Designing a minibinder against a bacterial heme-binding protein

The chemical problem at this site is an exposed β-strand edge, whose backbone needs hydrogen-bond partners, in surroundings that are partly greasy and partly charged. A binder has to pair with that backbone while presenting side chains suited to leucines and isoleucines in one place and to carboxylates and an arginine close by.

The target is a bacterial heme-binding protein, or possibly one domain of it: MTAAEAEARKNNWAVAIAIVDAGANLILFEKIDDTQLGSVNIAIGKAKTALNFKRPTKALEDLVAGGRQVFLALEGITPLQGGLPVVVDGKVIGAVGVSGVMSSQDEQVAQAAVNALQG

The starting binder has 94 residues: SRPKVTRLLVLQSDRTPAAKRAMVAEQLRDFFGEEGEAIAREVEKAPATFTPEEVLRALKKAGVDVEIFPKPGATELLVRDRPKGDKMIIRFLQ

All structures and effects described here come from computation, and none from experiment.

In the starting model, binder residues Lys4, Thr6, Leu8 and Val10 pair through their backbone with target Asp33, Lys31, Phe29 and Ile27, respectively. A binder helix adds contacts with target Leu28 and Thr2. Each mutant is built on the best design so far, the incumbent, and compared with it.

1. Arg7Ala shortens a residue in the binder's pairing strand that lies against target Met1 and Leu28 and forms salt bridges with target Glu5 and Glu30. Owing to this mutation, the complex is predicted to weaken, and the starting design stays. Alanine only grazes target Phe29 and Glu30. Binder Gln12 gains a hydrogen bond to the backbone of target Leu26, but binder Arg2 loses its salt bridge to target Glu5 and its packing on Arg9, and binder Val5 leaves target Ile32. Removing a long cation from an acidic patch probably costs both charge pairing and packing.

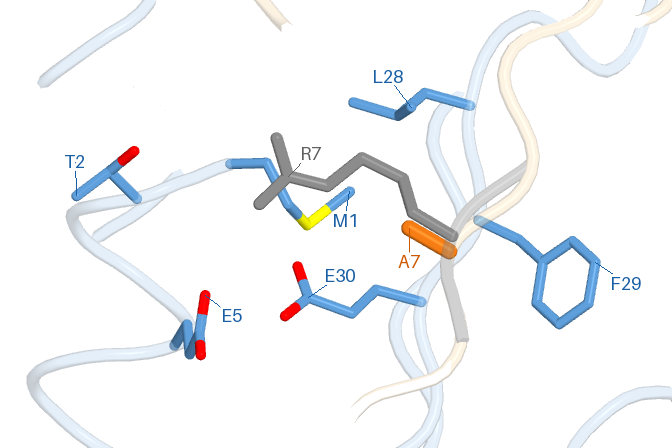
Arg7Ala near target Met1, Glu5, Leu28 and Glu30, with the old side chain gray, the new one orange and target residues blue. These views use one predicted model apiece and draw its polar contacts as dashes; the text counts only contacts that most of the models share.

2. Pro3Ile alters the binder's N-terminal loop, where proline makes a backbone hydrogen bond to target Arg9. The mutation seems to hurt predicted binding and is set aside. The model cannot place this mutant with confidence, so any reason is tentative, but a β-branched hydrocarbon may fit poorly in this loop.

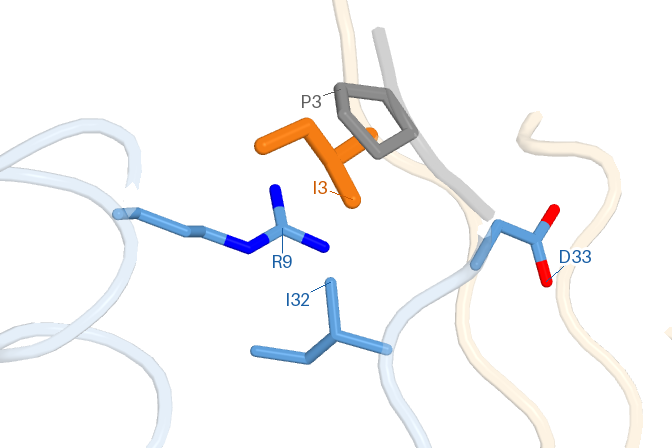
Pro3Ile with target Arg9, Ile32 and Asp33.

3. Pro3Trp puts a large aromatic ring at the same position, whose backbone bonds to target Arg9. With tryptophan in place, predicted binding falls, and proline stays. The backbone bond survives, and the new residue lies against target Arg9, Asn12, Trp13, Ala14 and Ile32. However, binder Arg2 no longer packs on target Arg9, nor binder Val5 on target Ile32. The ring seems to win its contacts at its neighbors' expense.

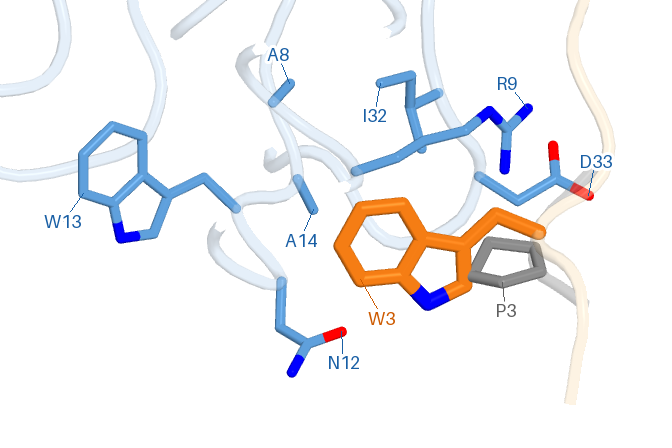
Pro3Trp among target Arg9, Asn12, Trp13, Ala14 and Ile32.

4. Gln27Tyr changes a residue on the binder's first helix that rests on target Leu28. The modelled complex weakens sharply as a result, and the mutant is dropped. No reliable pose emerges. Binder Arg7 and Leu9 also meet target Leu28, so there may be too little room for a rigid ring.

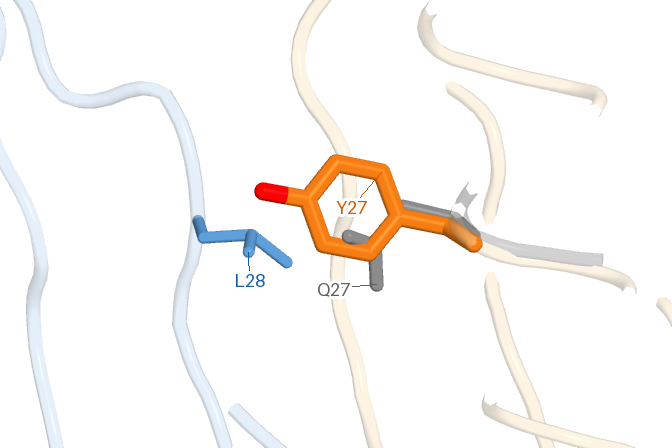
Gln27Tyr beside target Leu28.

5. Thr6Tyr replaces a binder strand residue that pairs with target Lys31 through the backbone. It seems to matter little for predicted binding, so the incumbent is retained. The pairing persists and the ring finds no partner, while binder Val5 slips off target Ile32. This position appears to contribute mainly its backbone.

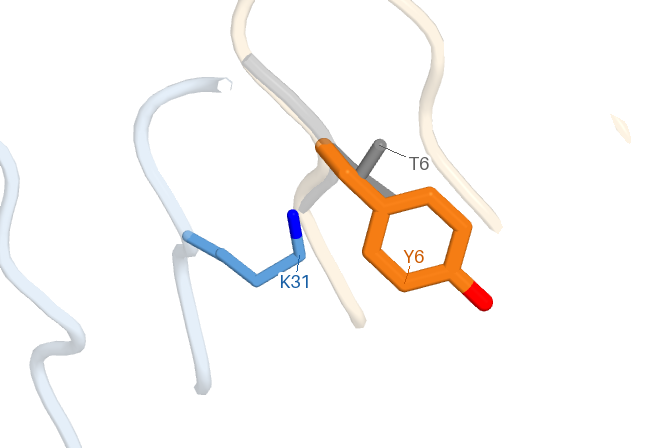
Thr6Tyr opposite target Lys31.

6. Lys4Ser trims a binder loop residue whose backbone pairs with that of target Asp33. With serine in place, predicted binding stays about level, and lysine is kept. Serine preserves the pairing and adds a hydrogen bond to target Asp33. An exposed bond like this may gain little, since water serves nearly as well.

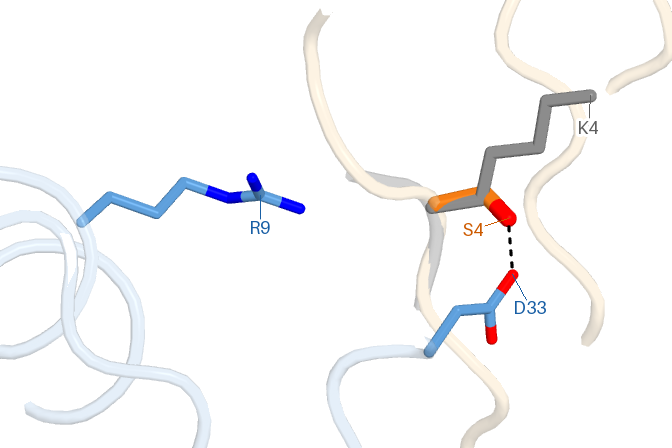
Lys4Ser with target Arg9 and Asp33.

7. Pro3Arg offers a long, flexible cation where proline has only its backbone bond to target Arg9. Owing to this mutation, the computed complex strengthens, and the mutant becomes the incumbent. Arginine keeps that bond, hydrogen-bonds to the backbone and side chain of target Asn12, lies along target Ala14, Ile32 and Asp33, and forms a salt bridge with target Asp34. Binder Arg2 gives up its salt bridge to target Glu5. Unlike isoleucine or tryptophan, arginine combines a slender stem with a charged tip, which probably suits this partly nonpolar, partly acidic surface.

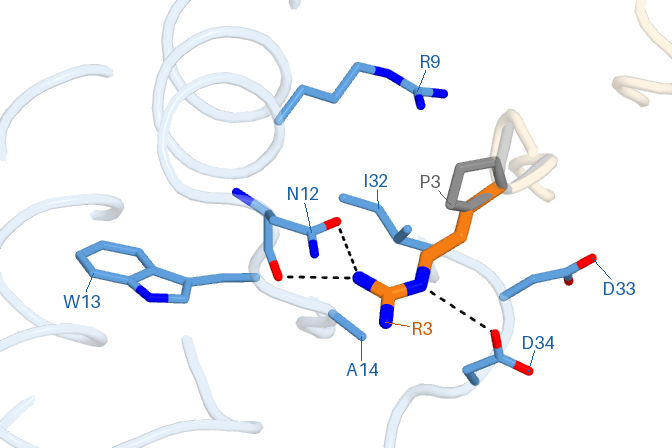
Pro3Arg with target Arg9, Asn12, Ala14, Ile32, Asp33 and Asp34.

8. Gln12Leu changes the loop just beyond the binder's strand, where glutamine rests against target Asn25. This appears to hurt predicted binding badly, and it is not kept. The mutant has no dependable pose. Leucine is shorter than glutamine and branches earlier, so its shape may be awkward here.

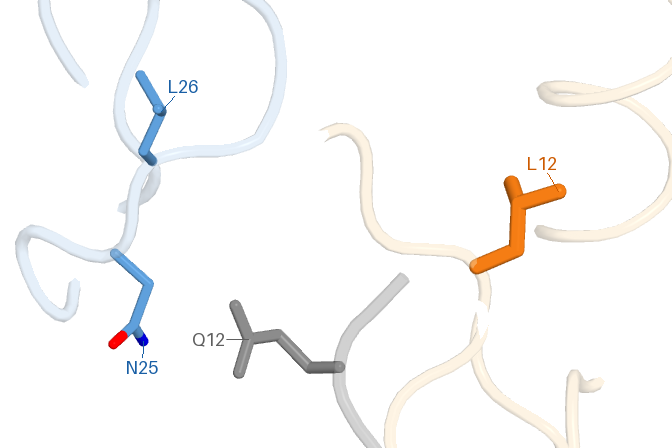
Gln12Leu, overlaid on the earlier design's pose, near target Asn25 and Leu26.

9. Arg7His substitutes an imidazole for the binder arginine that touches target Met1 and Leu28 and pairs with target Glu5 and Glu30. With histidine in place, predicted binding falls steeply, so arginine stays. The docking is now uncertain. Histidine is short and mostly neutral, and like alanine it probably cannot supply the reach and charge this patch calls for.

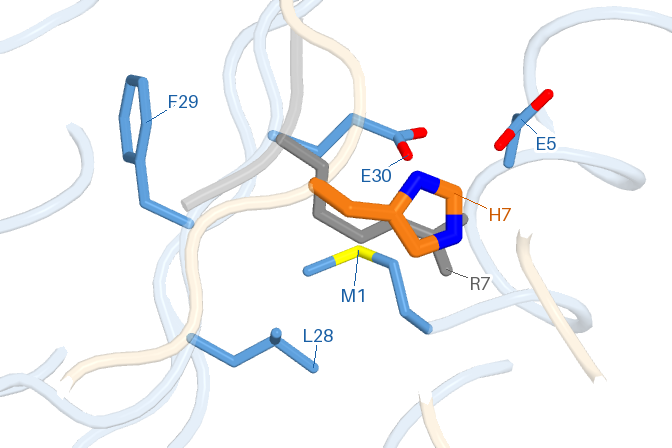
Arg7His, overlaid on the earlier design's pose, with target Met1, Glu5, Leu28 and Glu30.

10. Lys4Leu makes the binder residue paired with the backbone of target Asp33 nonpolar. The complex is expected to weaken, and the incumbent stands. The pairing is unchanged, so the contacts do not explain the loss. Since lysine and serine perform alike, a polar group may simply be preferable beside this carboxylate.

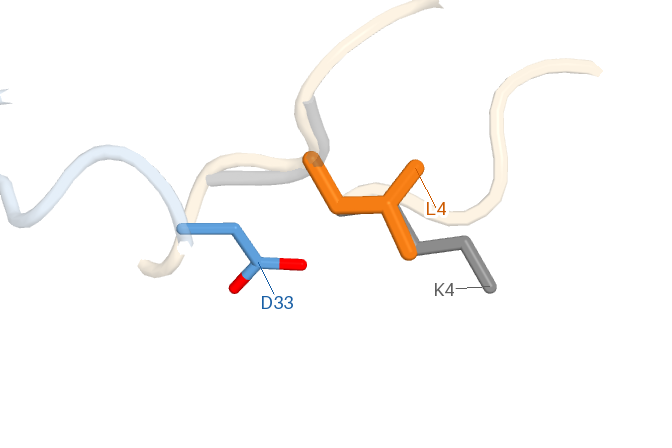
Lys4Leu beside target Asp33.

11. Arg2Leu removes a binder arginine that packs on target Arg9, bringing like charges close together. The mutation seems to hurt predicted binding and is discarded. Leucine makes no lasting contact with the target. Arginines can stack despite their charge, and that packing may be worth more than relief from the repulsion.

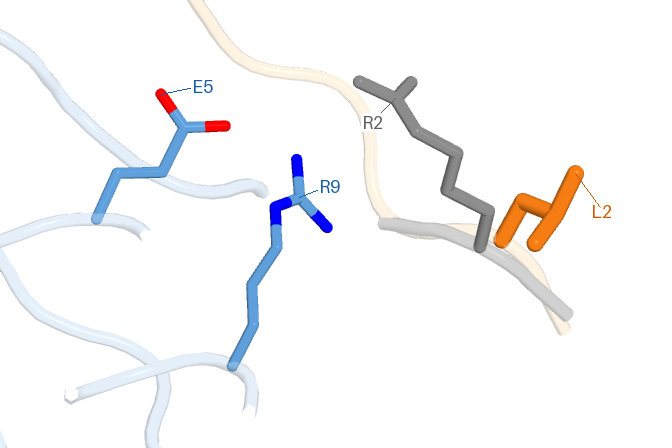
Arg2Leu near target Glu5 and Arg9.

12. Leu8Phe enlarges a binder strand residue that pairs with target Phe29 through the backbone. With phenylalanine in place, computed binding falls, and leucine remains. The pairing holds and the new ring even packs on target Phe29. The contacts give no reason for the decline, though the extra bulk could strain the binder's own packing.

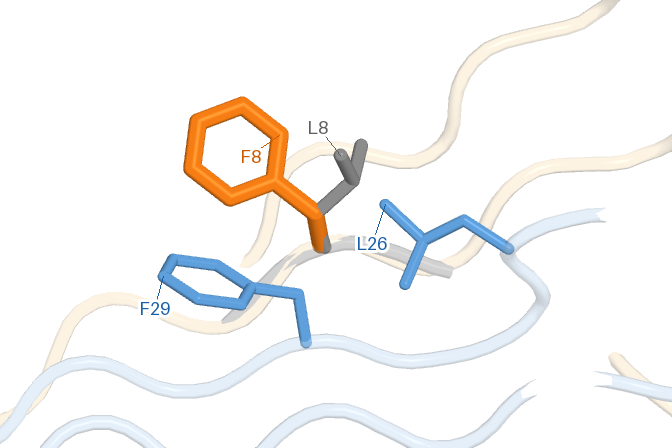
Leu8Phe with target Leu26 and Phe29.

13. Lys71Phe lies in the binder's second strand, where lysine has no persistent contact with the target. Owing to this mutation, the modelled complex weakens, so it is not carried forward. Phenylalanine makes no stable contact either. The interface offers no explanation, and any effect is presumably indirect.

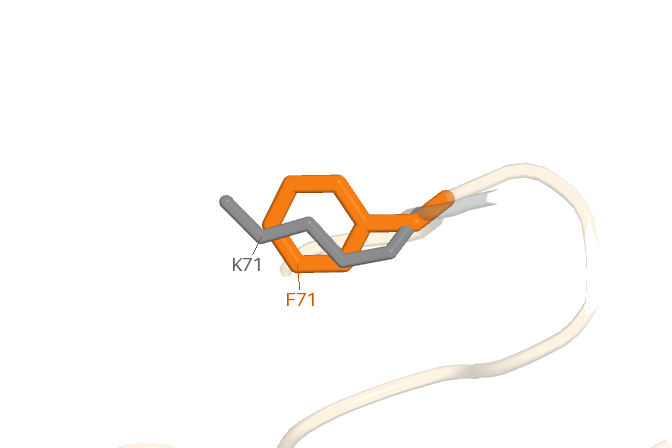
Lys71Phe on the binder, with no target residue near enough to draw.

14. Gln12Met revisits the binder glutamine that rests against target Asn25. It seems to help predicted binding, and the new incumbent carries Pro3Arg + Gln12Met. Methionine touches the same target residue, so the contacts alone do not account for the gain. It resembles glutamine in length and flexibility, which leucine does not, and may preserve the fit while being easier to strip of water.

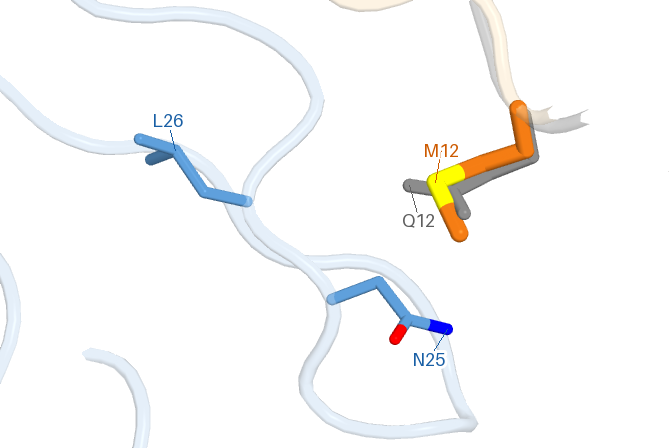
Gln12Met near target Asn25 and Leu26.

15. Leu9Phe changes the binder strand residue whose side chain sits on target Leu28. With the ring in place, predicted binding drops sharply, and leucine is retained. Phenylalanine still touches target Leu28, but binder Val10 loses its packing on target Leu26. The larger residue probably disturbs the seating of this end of the strand.

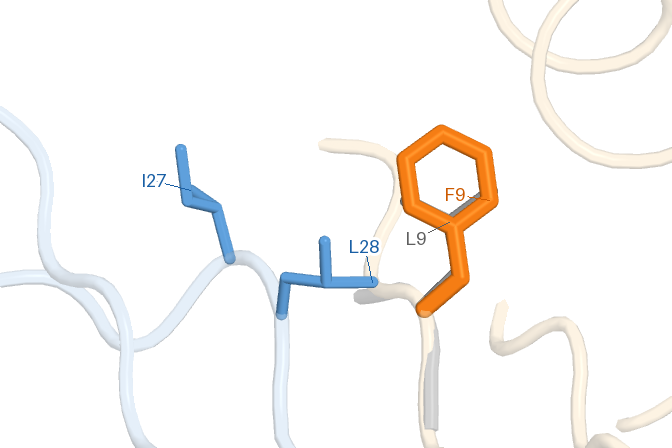
Leu9Phe with target Ile27 and Leu28.

16. Val10Leu lengthens a binder residue that packs on target Leu26 and Ile27 and pairs with the backbone of the latter. The predicted complex weakens in consequence, and valine stays. All these contacts remain, leaving the cause unclear. Valine's stronger preference for β-strands is one possibility.

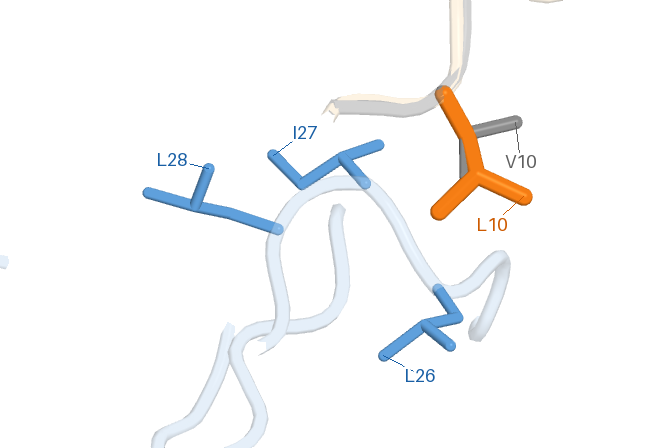
Val10Leu with target Leu26, Ile27 and Leu28.

17. Arg2Met puts a flexible, neutral chain in place of the binder arginine lying against target Arg9. This seems to hurt predicted binding severely, and the incumbent is unchanged. Methionine finds no steady partner, and binder Arg3 shifts its packing from target Asp33 to Asn12. As with leucine, losing the contact with target Arg9 is a likely cost, though it does not explain why methionine fares so poorly.

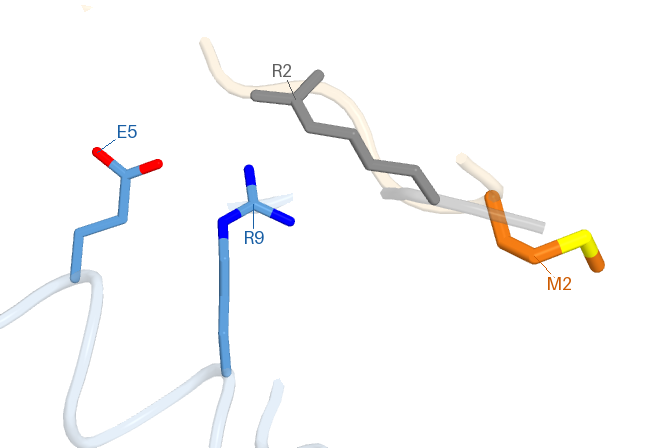
Arg2Met near target Glu5 and Arg9.

18. Leu9Glu introduces a carboxylate where the binder's leucine covers target Leu28. With glutamate in place, predicted binding falls a long way, and the mutant is dropped. The model settles on no trustworthy pose. Burying a charge against a hydrocarbon is probably costly, and together with the phenylalanine result this suggests that both size and polarity matter here.

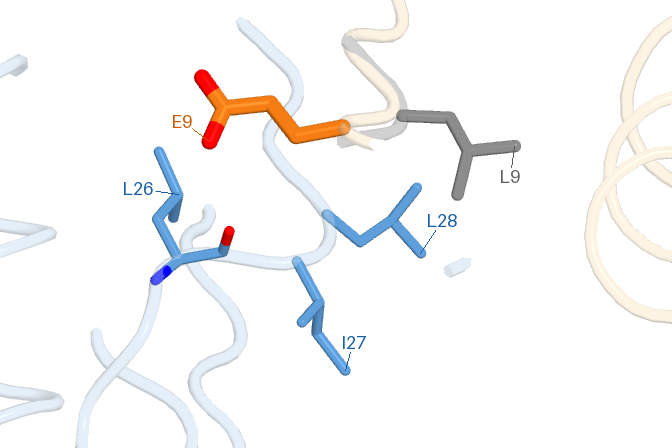
Leu9Glu, overlaid on the earlier design's pose, with target Leu26, Ile27 and Leu28.

19. Asp30Glu adds a methylene to a binder helix residue that hydrogen-bonds to target Thr2 and packs against it. Owing to this mutation, the computed complex strengthens, and the mutant becomes the incumbent. Glutamate keeps the hydrogen bond but loses the packing, so the gain is not evident from the contacts. Better hydrogen-bond geometry or glutamate's greater helix propensity could be responsible.

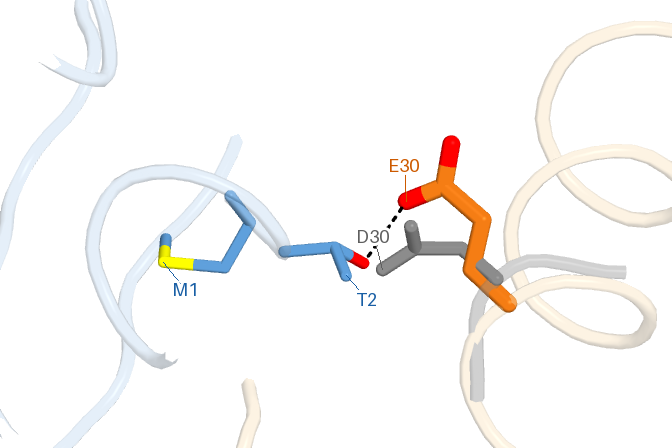
Asp30Glu near target Met1 and Thr2.

The best design overall is Pro3Arg + Gln12Met + Asp30Glu, which is predicted to bind far better than the start and has a confidently modelled interface.

Its sequence is: SRRKVTRLLVLMSDRTPAAKRAMVAEQLREFFGEEGEAIAREVEKAPATFTPEEVLRALKKAGVDVEIFPKPGATELLVRDRPKGDKMIIRFLQ

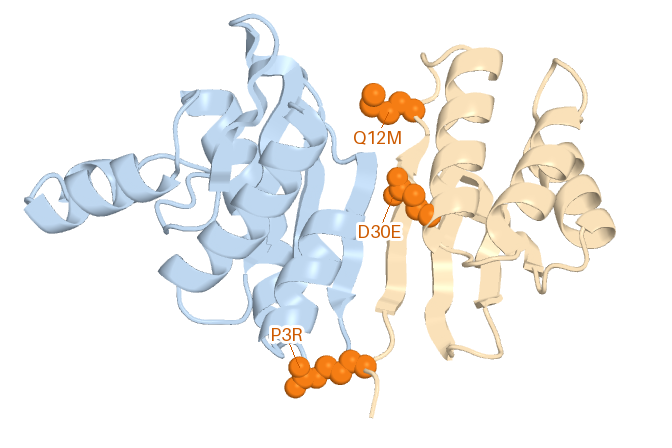
The whole final complex, with the target pale blue, the binder pale orange and the side chains that differ from the start as orange spheres.

For this target, the predictions favor a binder strand paired along target Ile27 to Asp33 through binder positions 4, 6, 8 and 10, with closely fitting aliphatic side chains. These are Leu9 on target Leu28 and Val10 on target Leu26 and Ile27, with leucine also preferred at position 8. Position 6 tolerates threonine or tyrosine, and position 4 does best with a polar residue. Binder Val5 on target Ile32 and the salt bridge from binder Arg15 to target Asp21 are also present in the final model, but neither position was varied.

Around the strand, the predictions favor long, flexible side chains. Arginine is preferred at binder position 7 for target Glu5 and Glu30, at position 3 for target Asn12 and Asp34, and at position 2 against target Arg9. Methionine suits position 12 beside target Asn25, glutamine position 27 on target Leu28, and glutamate position 30 at target Thr2. The models argue against replacing those arginines with neutral residues, against aromatic rings at binder positions 3, 8, 9, 27 and 71, against leucine at 4, 10 or 12, and against a carboxylate at position 9, where the binder covers target Leu28.